Client: What surface does this antibody Fv cover on the mRNA interferase HigB?

Consultant: It covers a patch where helices rich in basic and aromatic side chains meet the N-terminus and a hydrophobic stretch of strand and loop. All structures and binding effects here are computed, not measured.

Client: These are the starting sequences.

HigB: MRILSRSTLRNFGETHPDASEALKTWYYEASHADWQSPVDVKSAHRNASIIANNRVVFNIKGNSYRLIVAIRYDIGIIFIRFIGTHAEYDKVDAETI

Fv: VH: EVKLLESGPGLVQPSQTLSLTCTVSGFSLTTYAVSWVRQPPGKGLEWIAAIYSDDYKRYNSALKSRLSINRDTSKSQVFLKMNSLQTEDTAIYFCTRLENNKYFDYWGPGTMVTVSS VL: DIQMTQSPPSLSASLGDKVTITCQASQDLWNSVAWYQQKPGKAPRQLIRYANELELGTPSRFSGSGSGRDFSFSISNVASEDIASYYCLQDDDQWTFGAGTKLEIK

The predicted pose of the binder on its target:
Amino acid sequence: MRILSRSTLRNFGETHPDASEALKTWYYEASHADWQSPVDVKSAHRNASIIANNRVVFNIKGNSYRLIVAIRYDIGIIFIRFIGTHAEYDKVDAETI
Amino acid sequence: EVKLLESGPGLVQPSQTLSLTCTVSGFSLTTYAVSWVRQPPGKGLEWIAAIYSDDYKRYNSALKSRLSINRDTSKSQVFLKMNSLQTEDTAIYFCTRLENNKYFDYWGPGTMVTVSS
Amino acid sequence: DIQMTQSPPSLSASLGDKVTITCQASQDLWNSVAWYQQKPGKAPRQLIRYANELELGTPSRFSGSGSGRDFSFSISNVASEDIASYYCLQDDDQWTFGAGTKLEIK
Repeated sequence: MRILSRSTLRNFGETHPDASEALKTWYYEASHADWQSPVDVKSAHRNASIIANNRVVFNIKGNSYRLIVAIRYDIGIIFIRFIGTHAEYDKVDAETI
Repeated sequence: EVKLLESGPGLVQPSQTLSLTCTVSGFSLTTYAVSWVRQPPGKGLEWIAAIYSDDYKRYNSALKSRLSINRDTSKSQVFLKMNSLQTEDTAIYFCTRLENNKYFDYWGPGTMVTVSS
Repeated sequence: DIQMTQSPPSLSASLGDKVTITCQASQDLWNSVAWYQQKPGKAPRQLIRYANELELGTPSRFSGSGSGRDFSFSISNVASEDIASYYCLQDDDQWTFGAGTKLEIK
């Protein structure tokens, strides 16, 4: 799938070096994936949270970081909406960010 | 067999609007995204714009203010318009199909556009 | 805003040589680089995706390597049909090609 954008994840990994390898692993898997529905996402990522507005919350490096994406399954695009610590995640609305 | 074919005016004057058409066959515009890429004579490739199977549109940020991409799925056609042409817009213009929405797998032969007084 | 610096701009080789082309990115691309071949008077063709994964139908004498900012593309046992220009491509927010490398046979 196409991810918009890798730079958002890279910039976060530069300021949070312990997240960098986990983000690269997630990016590689998602880039090669052909997820057609939330079921496919849950099959690949059991701990992912499927939420409203075509959004998914991934755990990155265990529970250290949260990645919020919006997925347009019909066109094969994943939009990066948020990447941050658990504490930062608690301050955002995952459905609207 | 997958085919793409560009058509355009050939010669245009500065400040005019370029209108290009890509006619596709062997696949549906409701299934695959199509993109425009240009190549100035003797130079490299530059991505211009893409239109996705659900009419979602993307533009090169440096050119976005001058660009419009549209389609007619019933005619299997994609259209590119570029306003305010300059001599540096002289190039071969290709239309191409997106593979997995990331990479360009099929290309047309290209159409030459010359911007000159 | 990602720059792709491709070198050399041109390359002359003998049949059977190994040649190497490089691309350097202005930012870490991880492995998100593709390589394209454009034969004279033809449209480009994708040869490699994800830095080192050969497309179906790409001869095994073509290879790619690298990650981060530094990427290489190699042709082993150069043949006359390999006369072309070669381009790296990155696909971050938008697509950016390298300036290209023209391969000629001497």

Numbering is sequential along each chain. Antibody residues carry VH or VL, and unlabelled ones are HigB's. What happens with VH Asn101Phe plus VL Tyr50Phe, Asp92Glu and Asp93Tyr?

Consultant: VH Asn101 hydrogen-bonds to the Ile75 backbone, and VL Tyr50 to that of Ser31. VL Asp92 pairs with Arg6, while the VL Asp93 backbone bonds to Arg2. The candidate ranks far worse than the start, with no reliable binding mode. Lost polar contacts may explain it, but no single mutation can be blamed.

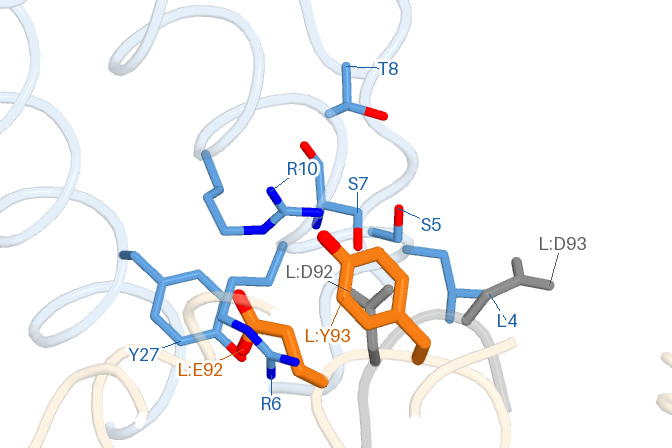
VL Asp92Glu and Asp93Tyr are overlaid on the starting pose near Arg6, Ser7 and Arg10, with old side chains gray, new ones orange and target residues blue. Dashes in these pictures mark polar contacts in a single prediction; the text counts only contacts that most of the models share.

Client: What about VH Thr31Arg alone?

Consultant: This CDR-H1 threonine has no stable contact with HigB. The predicted effect is neutral. Arginine finds no partner either, and the start remains the running best.

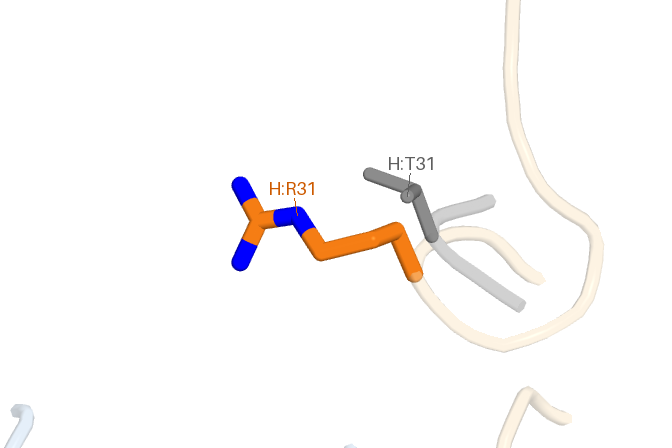
VH Thr31Arg is shown with no target residue close enough to draw.

Client: And VH Ser53Gly and Asn101His with VL Leu29Arg and Gln90Lys?

Consultant: VH Ser53 grazes Asp74 and Ile75, and VH Asn101 bonds to the Ile75 backbone. VL Leu29 and Gln90 both engage Arg6. The predicted effect is strongly negative, leaving the placement uncertain. New positive charges beside Arg6 could well be repelled.

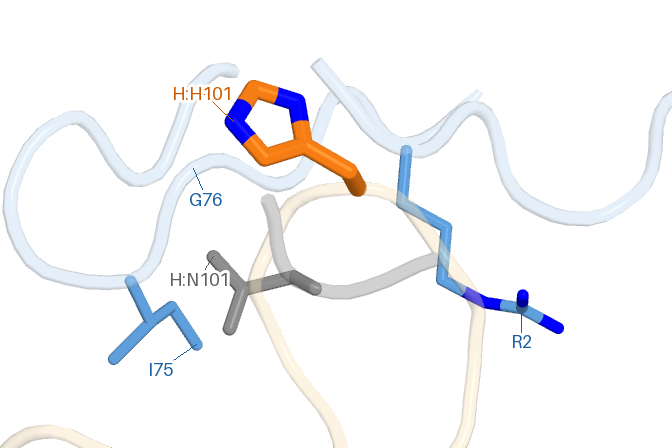
VH Asn101His is shown near Arg2, Ile75 and Gly76.

Client: Suppose we combine VH Ser53His, Asp54Val and Tyr56Arg with VL Ser32Tyr.

Consultant: Beside the lightly touching VH Ser53, VH Asp54 forms a salt bridge with Arg72, and VH Tyr56 lies against Ile75, Ile77 and Phe79. VL Ser32 bonds to Tyr27. This ranks far worse, and no dependable pose emerges. One suspect is arginine replacing a ring on that hydrophobic patch.

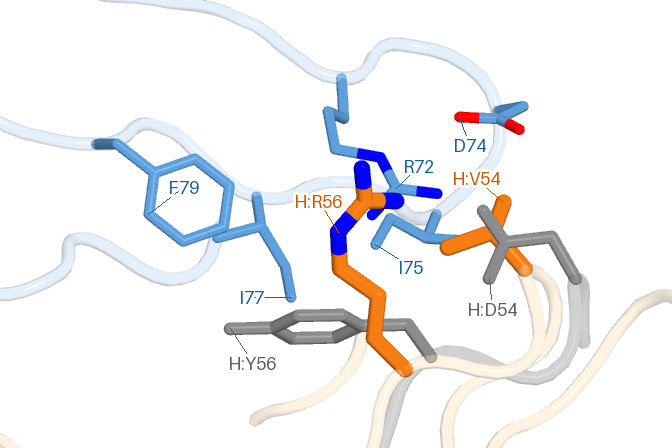
VH Tyr56Arg and Asp54Val are overlaid on the starting pose near Arg72, Ile75, Ile77 and Phe79.

Client: How does VH Tyr52Phe fare?

Consultant: This CDR-H2 tyrosine rests on Ile75 and Ile77. Removing its hydroxyl has a negative predicted effect. Phenylalanine keeps Ile77 but loses Ile75, which may account for the cost in this setting.

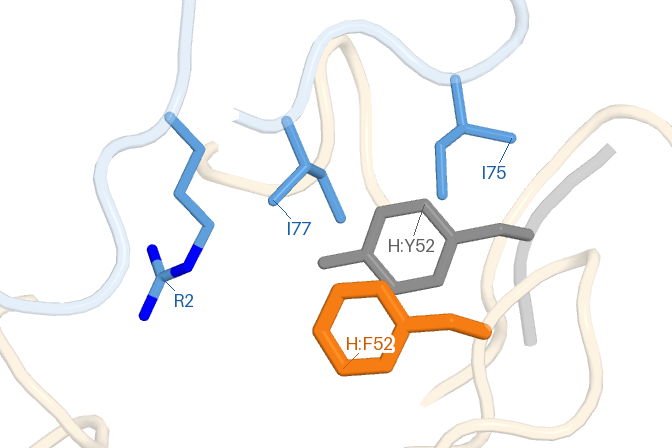
VH Tyr52Phe is shown beside Arg2, Ile75 and Ile77.

Client: What of VH Tyr52Lys and Asn100Gln with VL Asp91Tyr and Trp95Glu?

Consultant: VH Tyr52 covers those isoleucines, and VH Asn100 brushes Arg2. VL Asp91 forms salt bridges with Arg2 and Arg6, and VL Trp95 leans on Arg2. The candidate ranks far worse and cannot be placed with confidence. Trading both rings for charges probably strips away useful packing.

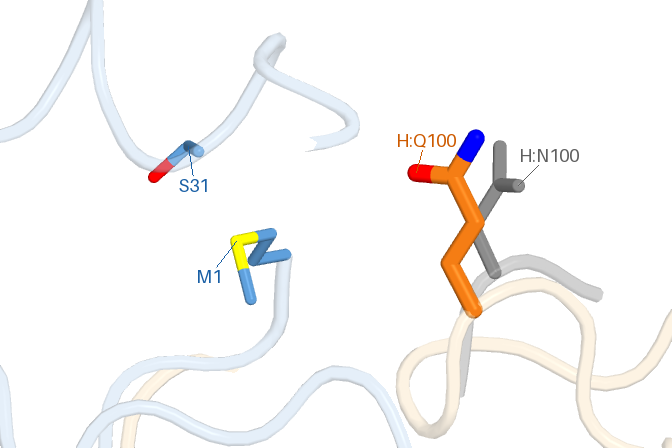
VH Asn100Gln is overlaid on the starting pose near Met1 and Ser31.

Client: And VL Asp92Gln by itself?

Consultant: This CDR-L3 aspartate makes a salt bridge with Arg6 and hydrogen-bonds to Ser7 and the backbone of both. The predicted effect is strongly negative, with no trustworthy pose. Glutamine is neutral and longer, so charge, fit or both probably matter here.

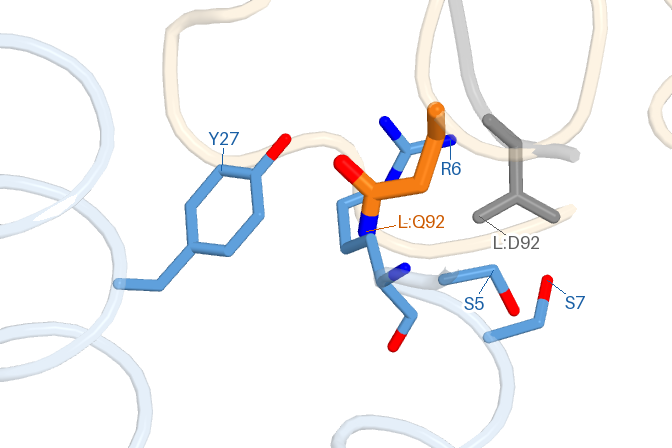
VL Asp92Gln is overlaid on the starting pose near Ser5, Arg6 and Ser7.

Client: How about VH Ser53Tyr, Arg58Met and Asn101Ile with VL Asp93Trp?

Consultant: VH Ser53 skims Asp74 and Ile75, and VH Arg58 skims Leu4. VH Asn101 bonds to the Ile75 backbone, and the VL Asp93 backbone to Arg2. Together the mutations rank far worse, and the binding mode is unresolved. Isoleucine cannot reproduce the asparagine's side-chain bond, though the added bulk elsewhere could also be responsible.

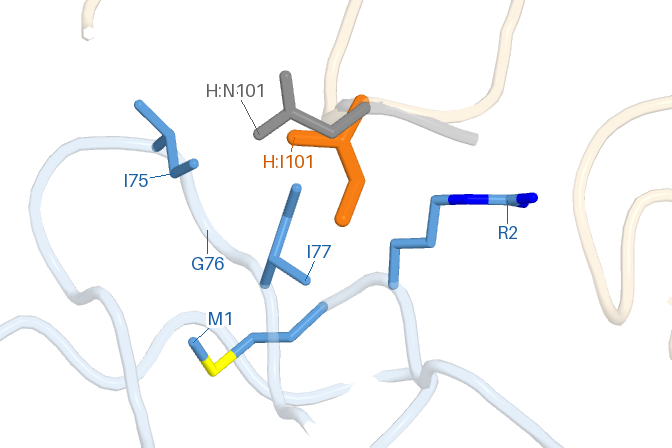
VH Asn101Ile is overlaid on the starting pose near Arg2, Ile75 and Ile77.

Client: What does VH Arg58Tyr do alone?

Consultant: The arginine makes only glancing contact with Leu4. Its replacement ranks far worse, with no convincing pose. The contacts do not explain so large a loss.

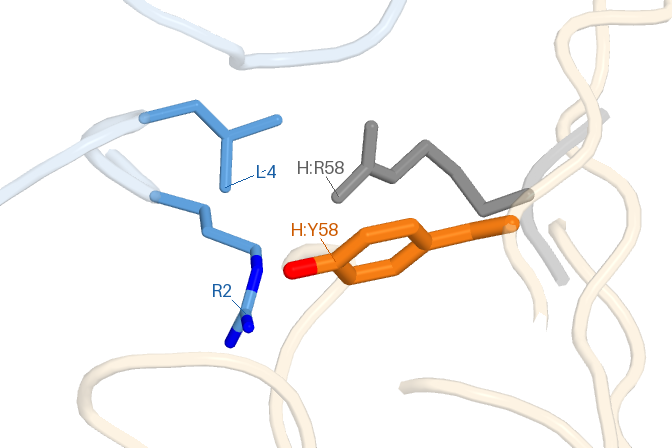
VH Arg58Tyr is shown near Arg2 and Leu4.

Client: What about VH Thr31Arg and Asp54Gly with VL Asn31Asp and Ser32Asn?

Consultant: VH Thr31 is free of the target. VH Asp54 pairs with Arg72 but also sits near the like-charged Asp74. VL Asn31 touches Tyr28, and VL Ser32 touches Arg6 and bonds to Tyr27. The predicted effect is positive, making this the running best.

VH Gly54 has only faint contacts, VL Asn32 nestles against Arg6 and Tyr27, and neither VH Arg31 nor VL Asp31 holds a partner. Relief of repulsion from Asp74 may outweigh the lost salt bridge, but the credit belongs to the set.

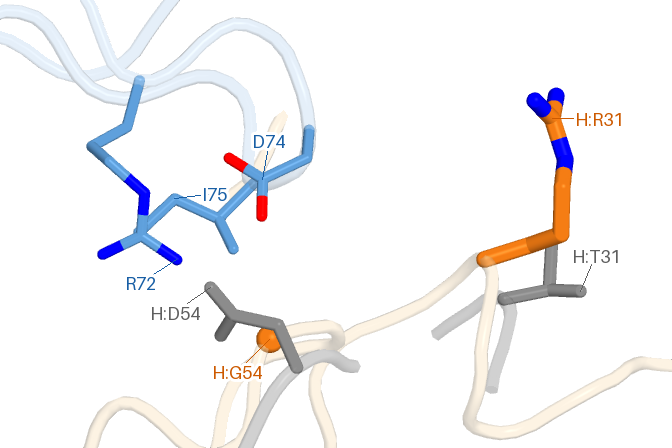
VH Asp54Gly and Thr31Arg are shown with Arg72, Asp74 and Ile75.

Client: From there, what does VL Trp30Ile do?

Consultant: This CDR-L1 tryptophan lies among the helical residues Arg6, Leu9, Arg10, Lys24 and Tyr27. The candidate ranks far better and becomes the running best. Isoleucine retains Arg6, Lys24 and Tyr27, while VL Asp28 gains a salt bridge with Lys24 and VL Asp31 meets Tyr28. The smaller hydrophobic side chain probably lets the loop settle more favorably against the helices.

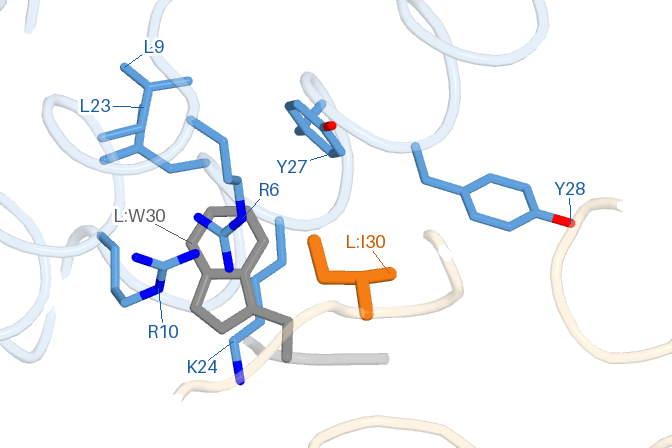
VL Trp30Ile is shown among Arg6, Leu9, Arg10, Lys24 and Tyr27.

Client: And VH Tyr52Phe and Ser53Gly with VL Glu55Phe and Asp91Asn?

Consultant: VH Tyr52 rests on Ile75 and Ile77, and VH Ser53 grazes Arg72, Asp74 and Ile75. VL Glu55 has no lasting contact, and VL Asp91 pairs with Arg2. This ranks better, so all four carry forward in the running best.

VH Phe52 keeps Ile77, VH Gly53 skims Ile75, VL Phe55 stays clear, and VL Asn91 bonds to Arg2 through its backbone. VH Tyr56 gains a hydrogen bond to Arg72, and VH Lys102 one to the Met1 backbone, which may offset the lost contacts. Since VH Tyr52Phe ranks worse alone in the starting design, either its partners compensate or its effect depends on context.

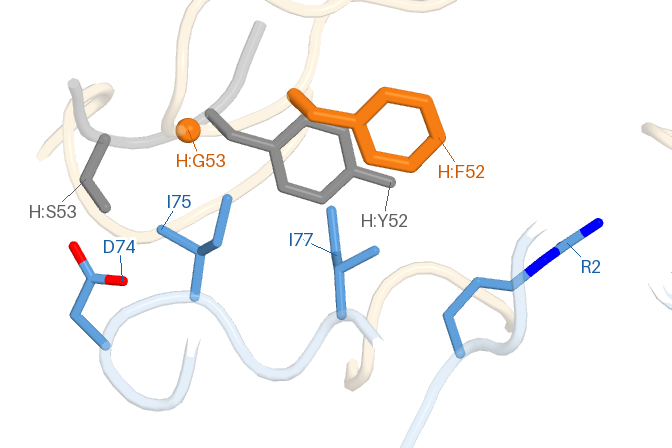
VH Tyr52Phe and Ser53Gly are shown near Asp74, Ile75 and Ile77.

Client: What happens with VL Asp92Phe?

Consultant: The aspartate now forms salt bridges with Arg6 and Arg10. The predicted effect is strongly negative. The antibody adopts a different pose, with the phenylalanine against Ile51 and Ala52. As with glutamine, removing the short acid seems to release an anchor.

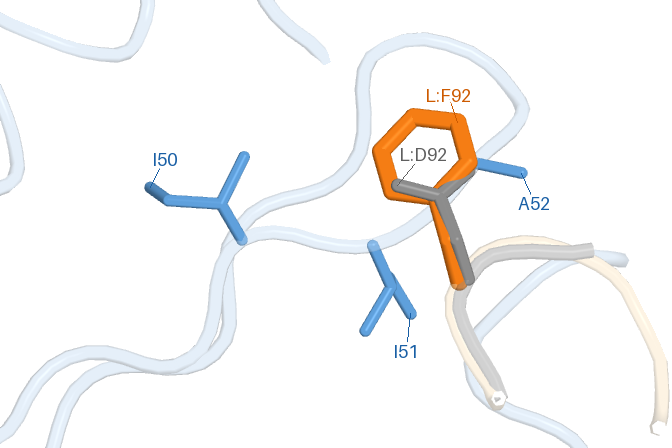
VL Asp92Phe is shown near Ile50, Ile51 and Ala52, with the earlier binder overlaid on the new pose.

Client: Take VH Tyr56Met, Arg58Met and Lys102Gln with VL Ile30Trp.

Consultant: VH Tyr56 bonds to Arg72 and covers Ile75 and Phe79, while VH Arg58 brushes Leu4. VH Lys102 bonds to the Met1 and Ser31 backbones, and VL Ile30 contacts Arg6, Lys24 and Tyr27. The combination ranks far worse.

VH Met56 lies on Ile77 and Phe79 without the Arg72 bond, VH Met58 touches nothing steadily, and VH Gln102 keeps the backbone bonds and adds one to Arg6. With VL Trp30 back against Leu9 and Arg10, VL Asp28 loses its salt bridge to Lys24. That mirrors the isolated mutation, so the tryptophan likely contributes.

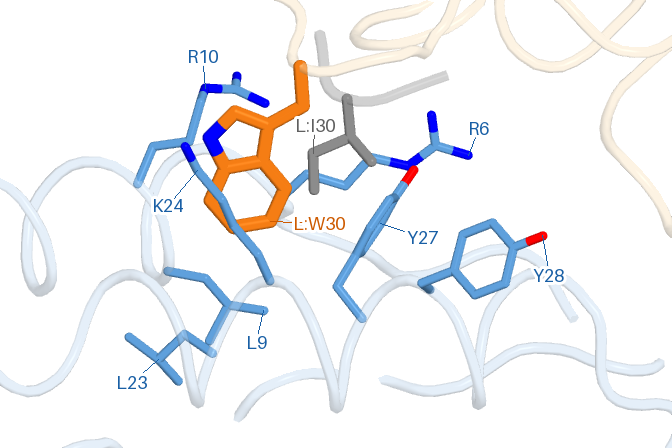
VL Ile30Trp is shown among Leu9, Arg10, Lys24 and Tyr27.

Client: How about VH Asn100Trp and Asn101Ile with VL Asp28Trp and Asp92Gln?

Consultant: VH Asn100 brushes Arg2, and VH Asn101 contacts Arg2, Ile77 and the Ile75 backbone. VL Asp28 pairs with Lys24, and VL Asp92 with Arg6 and Arg10. The predicted effect is strongly negative, and the pose is uncertain. Removing both acids from this basic surface is a likely cause.

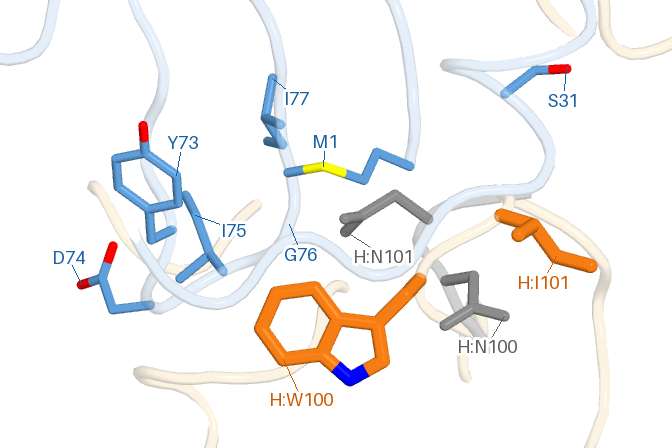
VH Asn100Trp and Asn101Ile are overlaid on the earlier pose near Met1, Ser31, Ile75 and Ile77.

Client: And VH Gly54Arg and Tyr56His with VL Tyr50Thr and Asn91Arg?

Consultant: VH Gly54 skims Arg72 and Ile75, and VH Tyr56 contacts both, plus Phe79. VL Tyr50 bonds to the Ser31 backbone and rests on His32, while the VL Asn91 backbone bonds to Arg2. This ranks far worse, without a credible pose. The added arginines may be repelled by Arg72 and Arg2.

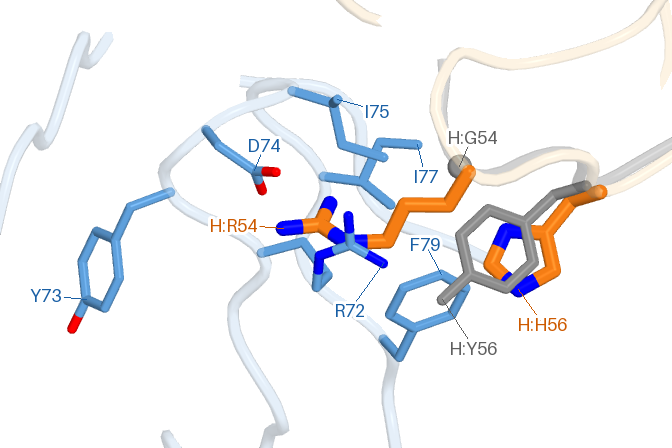
VH Gly54Arg and Tyr56His are overlaid on the earlier pose near Arg72, Ile75 and Phe79.

Client: What of VH Phe52Leu with VL Ile30Val, Asn32Arg and Tyr50Arg?

Consultant: VH Phe52 sits on Ile77, VL Ile30 and Asn32 both meet Tyr27, and VL Tyr50 engages Ser31 and His32. The predicted effect is strongly negative, with no settled placement. Thinner packing and extra positive charge are both plausible reasons.

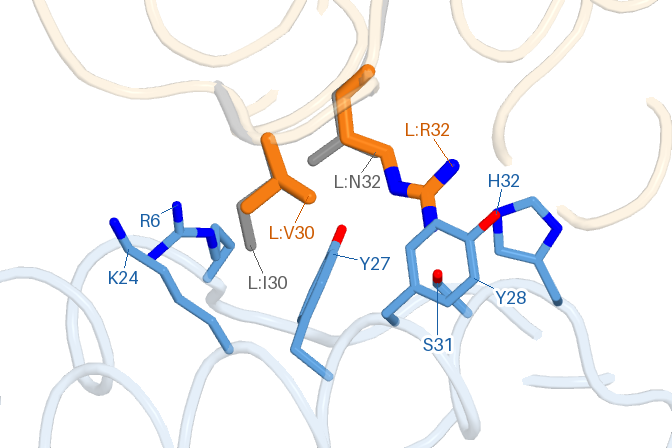
VL Asn32Arg and Ile30Val are overlaid on the earlier pose near Arg6, Lys24, Tyr27 and Tyr28.

Client: And VH Arg31Phe and Gly54Ala with VL Asp28Glu and Tyr50His?

Consultant: VH Arg31 has no partner, and VH Gly54 grazes Arg72 and Ile75. VL Asp28 pairs with Lys24 and bonds through its backbone to Arg6 and Arg10, while VL Tyr50 meets Ser31 and His32. The candidate ranks far worse and yields no reliable pose. Charge is preserved at VL position 28, so reach or shape may matter, but the cause is not isolated.

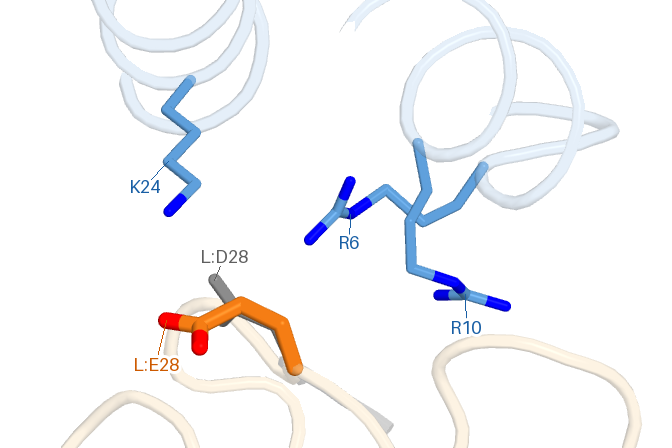
VL Asp28Glu is overlaid on the earlier pose near Arg6, Arg10 and Lys24.

Client: Which design comes out best overall?

Consultant: The one carrying VH Thr31Arg, Tyr52Phe, Ser53Gly and Asp54Gly with VL Trp30Ile, Asn31Asp, Ser32Asn, Glu55Phe and Asp91Asn. It ranks far better than the start, and its predicted interface is confident.

Its sequence is: VH: EVKLLESGPGLVQPSQTLSLTCTVSGFSLTRYAVSWVRQPPGKGLEWIAAIFGGDYKRYNSALKSRLSINRDTSKSQVFLKMNSLQTEDTAIYFCTRLENNKYFDYWGPGTMVTVSS VL: DIQMTQSPPSLSASLGDKVTITCQASQDLIDNVAWYQQKPGKAPRQLIRYANELFLGTPSRFSGSGSGRDFSFSISNVASEDIASYYCLQNDDQWTFGAGTKLEIK

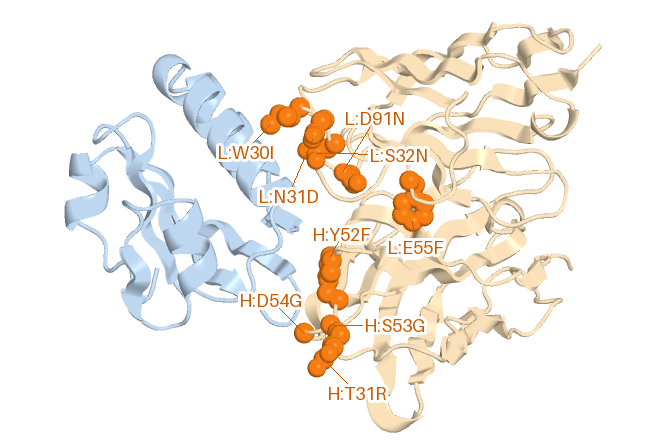
The whole final complex shows HigB in pale blue and the Fv in pale orange, with side chains that differ from the start as orange spheres.

Client: So what does HigB want from a binder?

Consultant: The predictions favor short acids facing its basic helices: VL Asp92 against Arg6 and Arg10, and VL Asp28 against Lys24. Between them, they favor a compact hydrophobic residue, VL Ile30, beside Tyr27. Single mutations support VL Asp92 and Ile30 most directly.

The modelled interface also uses aromatic rings, with VH Phe52 and Tyr56 over Ile75, Ile77 and Phe79, VL Tyr50 at His32, and VL Trp95 at Arg2. Polar VH Asn101 and Lys102 bond to exposed target backbone.

The predictions argue against neutralizing VL Asp92, restoring tryptophan at VL position 30, or putting tyrosine at VH position 58. More tentatively, since the evidence comes from combinations, they disfavor new positive charges near HigB's arginines and the loss of those aromatic rings.